The target is the ribonuclease P protein component from Phytoplasma.

Target sequence: MKKKFIIKKDIDISNILKLKKSIGNPFFVLYYSKNKNQTHFKFALSIGKKYGKAYERNLIKRRLRMIIHEFHILIDFKISFVLVIKPKAKNLTFQQIKEDFFILLKKSNLII

Starting minibinder: QSEKEIEYLKNFLTTAKMLAEFAIERILKVLKKKGGSSEEAFRQVSRIIEKVAKALKGMLESFLEMMEEEEEEQ

A model of the two together, with the target as the first chain:
């Protein structure tokens, strides 16, 4: 996944979270906003230390980046989203993460 | 080895099925619209098919690369 799709500034992440436009389940909470001037979608992954050890947090983030890359052509280019990763997601397989994430994208109307 | 290849194929096919179901849902919504022009409906359906096919092509290329890497390790 190219770095241009990653939200780099903490203030930008905070602004999306403050909008409180979100949809969640036991594993993830997806916060989102639209920006008319955007030429490609942007995203950030958020995970707390209660999830697990550093290598466990890095593993789920890597898996989600791969999944986001697989679906990237389908994601509305005007969207910026923050995906909050909850501790229960540690028990999911790669395929289960992919399926659950796609359902969230559909429910939030973030895909075309 | 063959078990790993079957697992990769199963995951690819599961994802492909999920995308096909998504495409069908979106196409049916376009075709159920009343008052829309046939030209606009065709354009919207074509766009849906094009994007889903492109996503599937990228996923298939990644799957085939994975299979080639495993053959080289033998």
């Amino acid at each position: 996944m190219k770095k241009k799709f990653i939200i780099k500034k903490d203030i930008d992440i905070s602004n999306i979270l403050k909008l409180k436009k979100s949809i969640g389940n036991p594993f993830f909470v997806l916060y989102y906003s639209k920006n008319k001037n955007q030429t490609h979608f942007k995203f950030a992954l958020s995970i707390g230390k209660k999830y697990g050890k550093a290598y466990e947090r890095n593993l789920i983030k890597r898996r989600l980046r791969m999944i986001i890359h697989e679906f990237h052509i389908l994601i509305d280019f005007k969207i910026s989203f923050v995906l909050v990763i909850k501790p229960k997601a540690k028990n999911l397989t790669f395929q289960q993460i992919k399926e659950d994430f796609f359902i969230l994208l559909k429910k939030s109307n973030l895909i075309i | 080895q063959s078990e790993k290849e079957i697992e990769y194929l199963k995951n690819f096919l599961t994802t492909a099925k999920m995308l096909a179901e998504f495409a069908i849902e979106r196409i049916l919504k376009v075709l159920k619209k009343k008052g829309g022009s046939s030209e606009e409906a065709f354009r919207q359906v074509s766009r849906i098919i094009e994007k889903v096919a492109k996503a599937l092509k990228g996923m298939l290329e990644s799957f085939l690369e994975m299979m080639e890497e495993e053959e080289e390790e033998q």

Every structure here is a prediction, and every statement about binding is inferred from those predictions, without any measurement.

Phe22Met, Arg26Lys and Lys54Leu, made in the starting design, leave computed binding about level. Met22 keeps the old ring's contacts with the target's Phe102, Lys106 and Ile111 and adds Ile112, while Leu54 still lies against target Ile73. Lys26 touches Ile112 but loses arginine's hydrogen bonds to the target backbone. Gains and losses may cancel, and the starting design remains the template for further swaps.

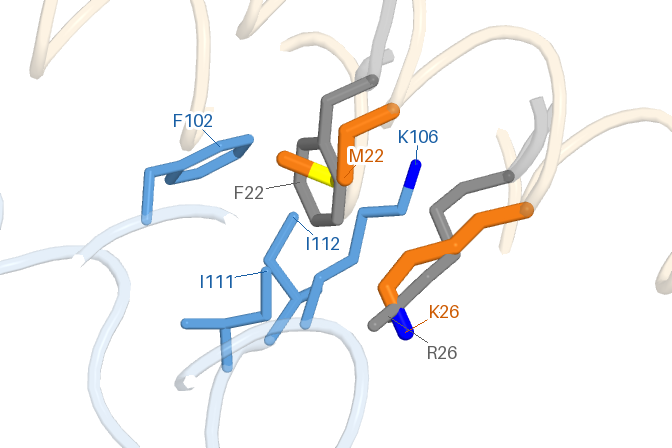
Phe22Met and Arg26Lys beside target Phe102, Lys106, Ile111 and Ile112, with old side chains gray, new ones orange and target residues blue. Only one of the repeated predictions is pictured each time, with dashes for its possible hydrogen bonds; only those that persist from model to model count as bonds in the text.

With Thr15Trp, Met18Phe and Arg26Tyr, the modelled interaction gets much weaker. In the template's first helix, Thr15 hydrogen-bonds to the target's Gln95 and Lys98, and Met18 rests on its Phe71, Glu99 and Phe102. Rigid rings may crowd these sites, but the mutant cannot be placed reliably enough to tell.

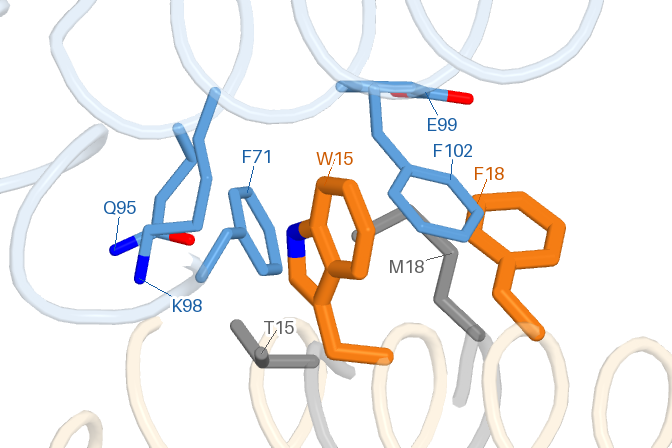
Thr15Trp and Met18Phe with target Phe71, Gln95, Lys98, Glu99 and Phe102.

Leu19Met, Phe22Leu and Lys54Ile bring computed binding down. The template's Leu19 and Phe22 both lean on target Phe102, so reshaping them together may loosen that hydrophobic cluster. The mutant's position on the target is uncertain.

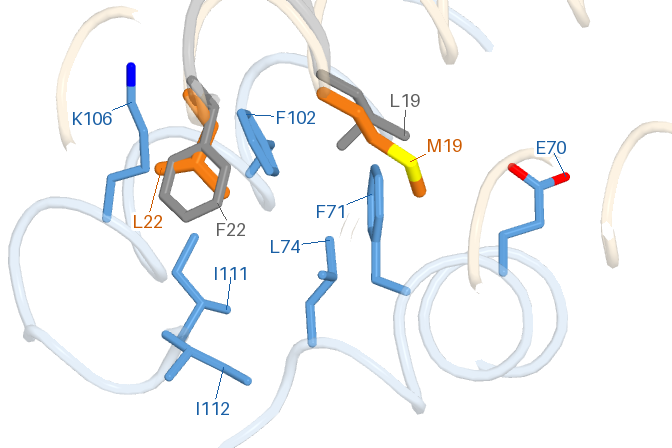
Phe22Leu and Leu19Met near target Phe71, Leu74, Phe102 and Ile111.

The mutant with Asn11Gln, Thr14Ile and Glu25Arg shows a steep drop in computed binding. Asn11 and Thr14 had touched target Gln95, and Glu25 had formed a salt bridge with target Lys106. Arginine puts like charges together there, a plausible cost, though no dependable complex emerges to show it.

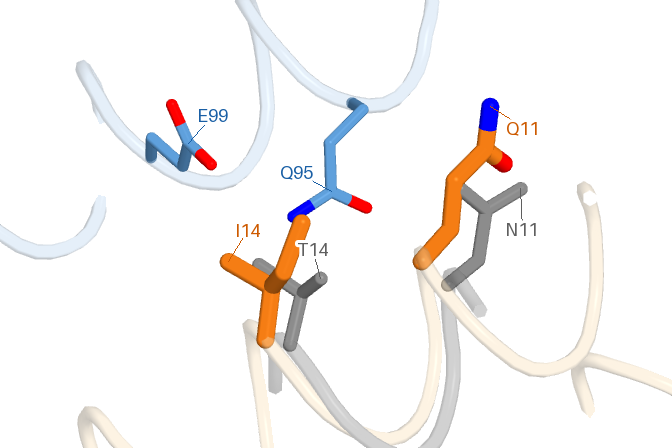
Asn11Gln and Thr14Ile with target Gln95 and Glu99.

Combining Glu25Arg, Lys51Met and Lys54Trp makes the modelled interaction far weaker. The acid that paired with target Lys106 is gone, as are the second helix's lysines that lay along target Ile112 and Ile73. The new contacts are unresolved, so charge reversal is only a suspect.

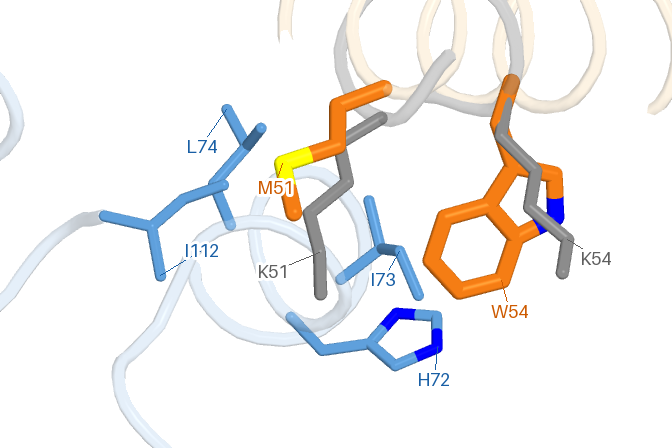
Lys54Trp and Lys51Met near target Ile73 and Ile112, with the mutant overlaid on the template's pose.

With Ile6Lys, Thr14Ser and Arg26Gln, computed binding goes up. Ser14 trades threonine's contact with target Gln95 for a hydrogen bond to target Glu99. Gln26 gives up the backbone bonds to Ile111 and Ile112, which therefore seem dispensable, and the binder's Phe22 now reaches Ile112. Position 6 makes no lasting contact before or after. The swaps share the credit, and this mutant becomes the template.

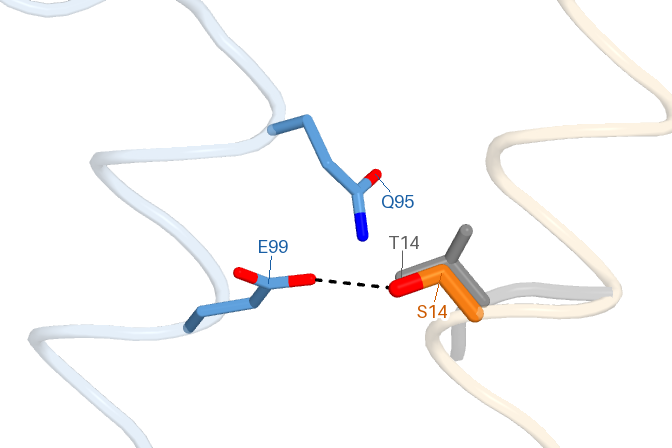
Thr14Ser beside target Gln95 and Glu99.

Met18Trp, Lys54Val and Ala55Trp send computed binding sharply down. Met18 had rested on target Glu99 and Phe102, Lys54 on Ile73, and the small Ala55 directly on Leu74. There may be no room for the tryptophans, although the mutant's placement is too doubtful to confirm a clash.

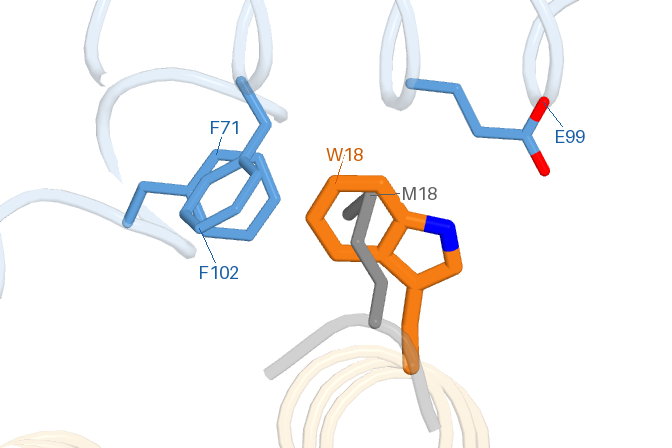
Met18Trp with target Phe71, Glu99 and Phe102.

The modelled interaction gets much weaker with Ser14Tyr, Glu25Asp and Met59His. Tyrosine replaces the small hydrogen-bond partner of target Glu99, aspartate shortens the reach toward Lys106, and histidine replaces a flexible chain beside Glu70 and Phe71. Any of these could matter, and no trustworthy structure separates them.

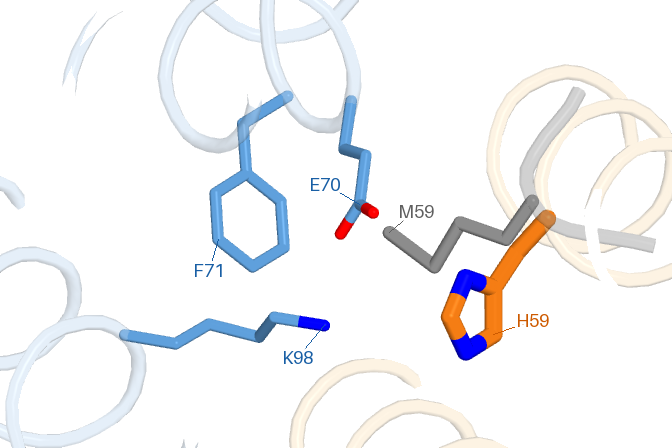
Met59His with target Glu70, Phe71 and Lys98.

For Asn11Ile, Met18Phe and Phe22Trp, computed binding falls a long way. Position 11 loses its polar amide beside target Gln95, and both side chains that flank target Phe102 grow bulkier. Crowding is a reasonable guess, but the mutant finds no well-defined seat.

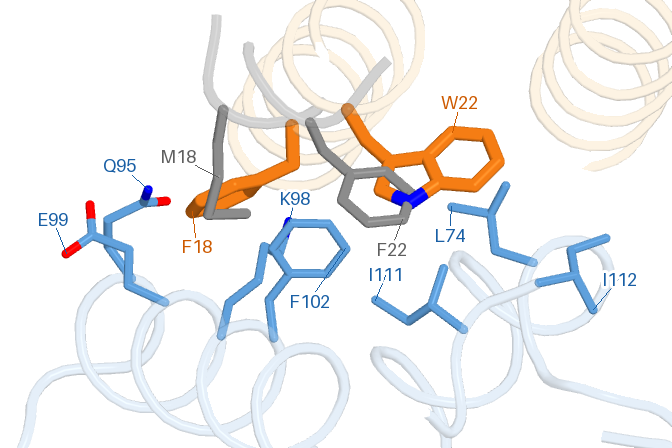
Phe22Trp and Met18Phe near target Glu99, Phe102, Ile111 and Ile112.

Gly58Asp alone weakens the modelled interaction. Glycine had no lasting contact, and aspartate only grazes target Ile73, a hydrophobic neighbor with little to offer a charge. The first helix also changes partners: Asn11 and Thr15 move from target Gln95 to Lys98, and Ser14 from Glu99 to Gln95. The template is kept.

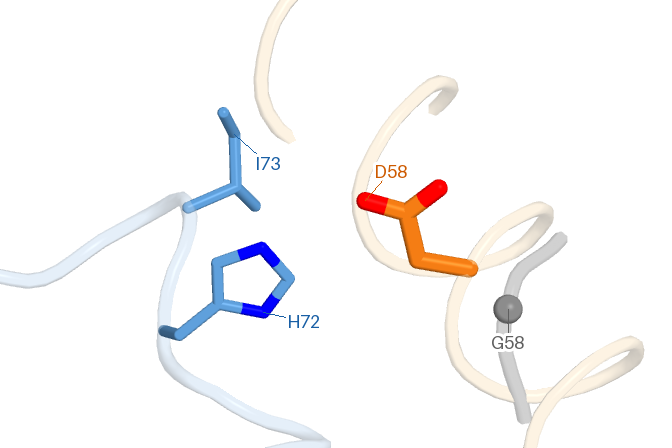
Gly58Asp beside target His72 and Ile73.

Computed binding goes down with Leu19Met by itself. Leucine had touched target Phe102, whereas methionine lies against Phe71 and Leu74, and the binder's Ser14 and Thr15 shift as they did with Gly58Asp. A branched side chain may fill this hydrophobic spot better, though the contacts do not settle it.

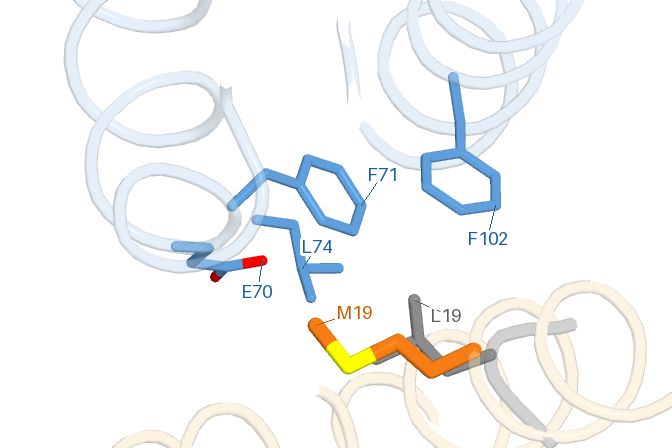
Leu19Met among target Glu70, Phe71, Leu74 and Phe102.

Met18Trp, Phe22Tyr and Met59Tyr together leave the modelled interaction far weaker. All are larger than the residues they replace, which had met the target around Phe102 and Glu70. The mutant cannot be docked with confidence, but every mutant so far with a ring at position 18 has lost heavily, hinting at limited room.

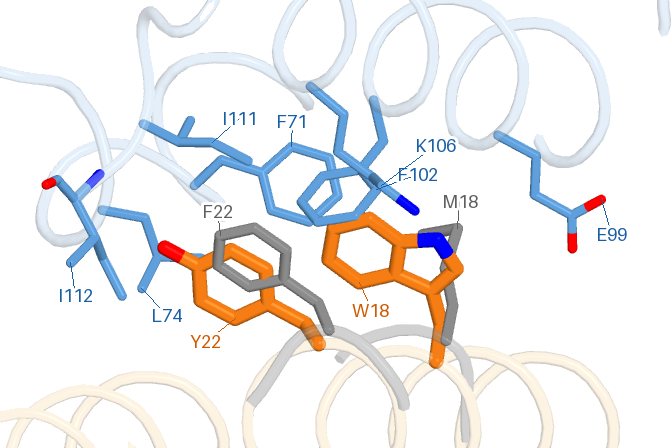
Phe22Tyr and Met18Trp near target Phe71, Phe102 and Ile112, with the mutant superimposed on the template's pose.

On its own, Phe22Tyr lowers computed binding. Tyrosine keeps the contacts with target Phe102, Lys106, Ile111 and Ile112 and adds a hydrogen bond to the Ile112 backbone, while the binder's Asn11, Ser14 and Thr15 change partners as with Gly58Asp. The longer side chain may nudge the helix, but the contacts give no clear cause. An added hydrogen bond does not guarantee a gain.

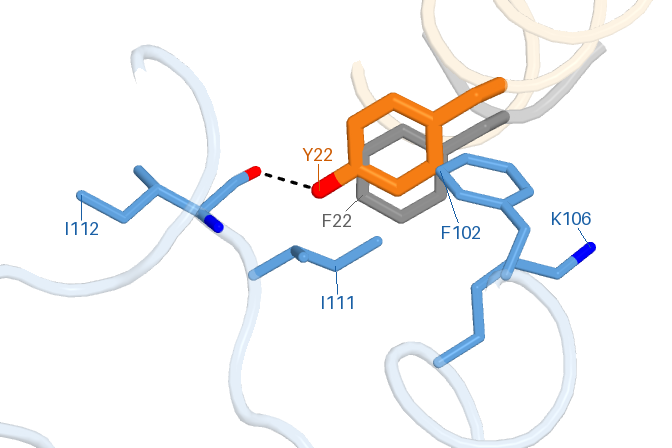
Phe22Tyr with target Phe102, Lys106, Ile111 and Ile112.

Phe22His, Arg47Tyr and Lys54Ala make the modelled interaction stronger. His22 stays against target Phe102, Lys106 and Ile111 and bonds to the Ile112 backbone, as tyrosine did, but from a smaller ring. Tyr47 reaches Ile112 where arginine made no lasting contact, and the binder's Gln26 and Lys51 join it. Ala54 only brushes target Ile73. Fuller enclosure of Ile112 may explain the gain, though no swap is isolated. All three enter the template.

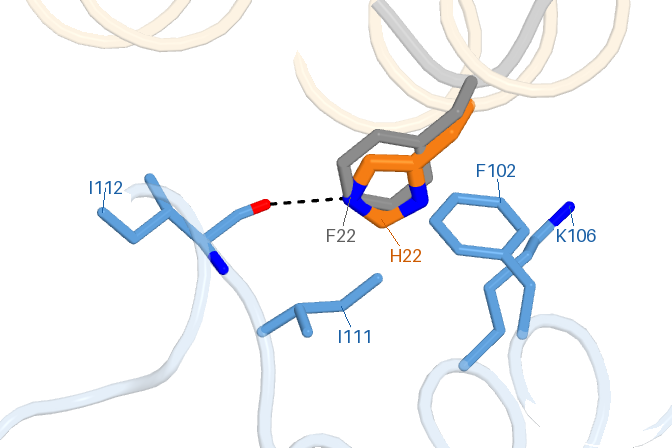
Phe22His with target Phe102, Lys106, Ile111 and Ile112.

With the single swap Met59Asn, computed binding rises. Methionine simply lay against target Glu70, and asparagine keeps that contact while hydrogen-bonding to its backbone. The binder's Asn11 leaves Gln95 to bond with Glu70 and Lys98, and Ser14 moves from Glu99 to Gln95. Because that Ser14 move also appears in mutants predicted to be weaker, the new bonds to Glu70 are the likelier explanation. Asn59 is carried forward.

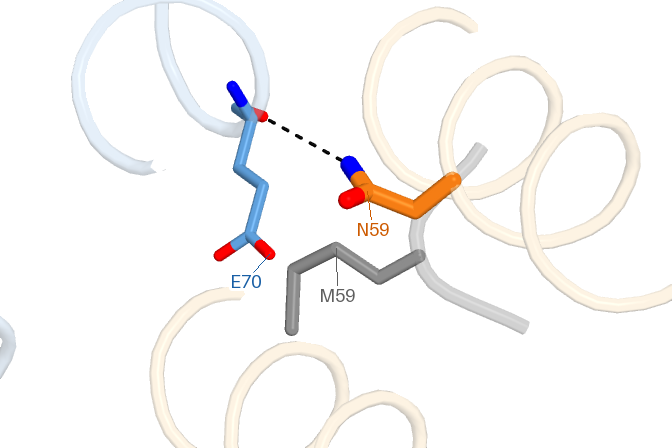
Met59Asn beside target Glu70.

Leu19Ile makes no real difference to the modelled interaction. In this template leucine sits on target Phe71 and Leu74, and isoleucine does the same, although the binder's Tyr47 slips off Ile112. Either branched side chain seems to suit the site, and Leu19 stays.

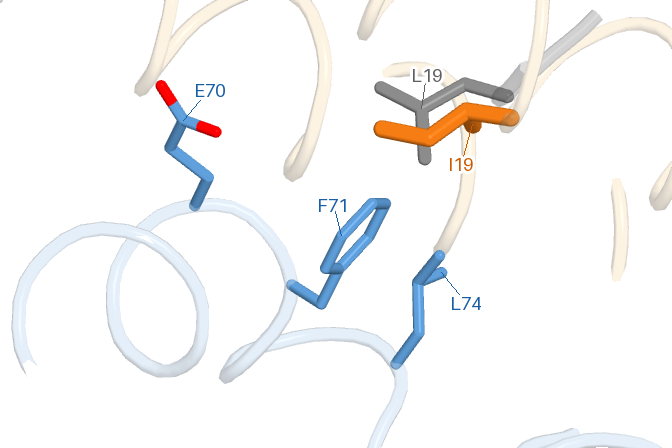
Leu19Ile with target Glu70, Phe71 and Leu74.

Under Met18Lys, His22Ile and Val52Leu, computed binding drops steeply. Lysine brings a charge to where Met18 nestled among target Phe71, Lys98, Glu99 and Phe102. Isoleucine cannot make histidine's bond to the Ile112 backbone, and leucine enlarges a residue that just skimmed target Leu74. These remain possible causes only, since the complex is poorly defined.

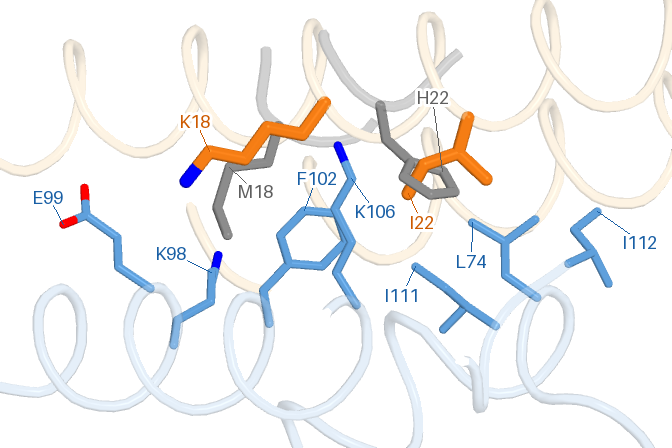
His22Ile and Met18Lys near target Lys98, Glu99, Phe102 and Ile112.

Ile24Val, Gln26Ala and Glu65Arg weaken the modelled interaction. Positions 24 and 65 have no steady contact with the target in either form, while Ala26 scarcely reaches the Ile112 that glutamine covered. The binder's Asn11 also loses its bonds to Glu70 and Lys98 and returns to Gln95. Either loss could contribute, and the template is unchanged.

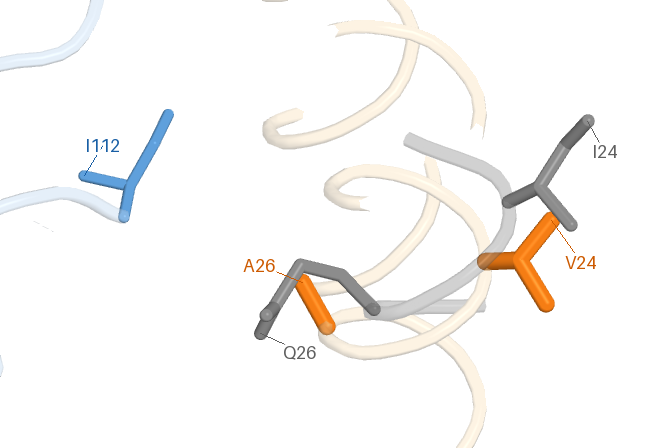
Gln26Ala and Ile24Val, shown with target Ile112.

The best design carries Ile6Lys, Thr14Ser, Phe22His, Arg26Gln, Arg47Tyr, Lys54Ala and Met59Asn. Its computed binding is far above that of the start, and its interface is predicted with confidence.

Final sequence: QSEKEKEYLKNFLSTAKMLAEHAIEQILKVLKKKGGSSEEAFRQVSYIIEKVAAALKGNLESFLEMMEEEEEEQ

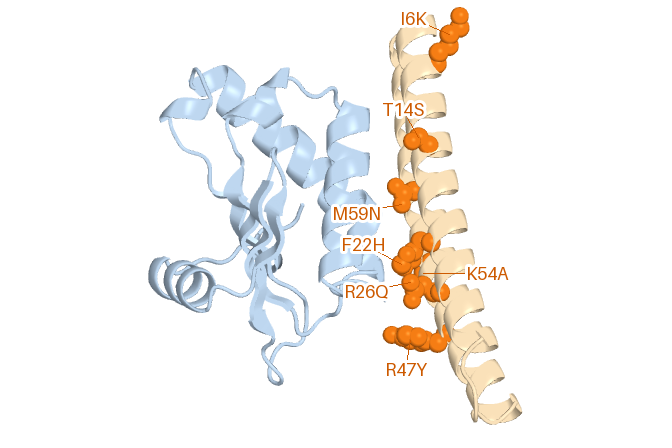
The final complex, with the target pale blue, the binder pale orange and side chains that differ from the start as orange spheres.

The predictions favor a binder that covers the target's Phe71, Leu74 and Phe102 with moderately sized hydrophobic side chains: methionine at 18, leucine or isoleucine at 19, and a small alanine at 55. Beside this patch they favor short polar residues, with Asn11 and Thr15 bonding to target Glu70 and Lys98, Ser14 to Gln95, and Asn59 to the Glu70 backbone. Asn59 is the only gain traced to a single swap. At the other end, the favored arrangement has His22 bonding to the backbone of target Ile112, with Gln26, Tyr47 and Lys51 around that residue and Glu25 paired with target Lys106. Alanine suffices at 54, next to target Ile73.

The predictions disfavor Met19, Tyr22 and Asp58, each tested alone. They also argue against rings or a charge at 18, tryptophan at 15, 22, 54 or 55, and reversing or shortening Glu25, though these were seen only alongside other swaps.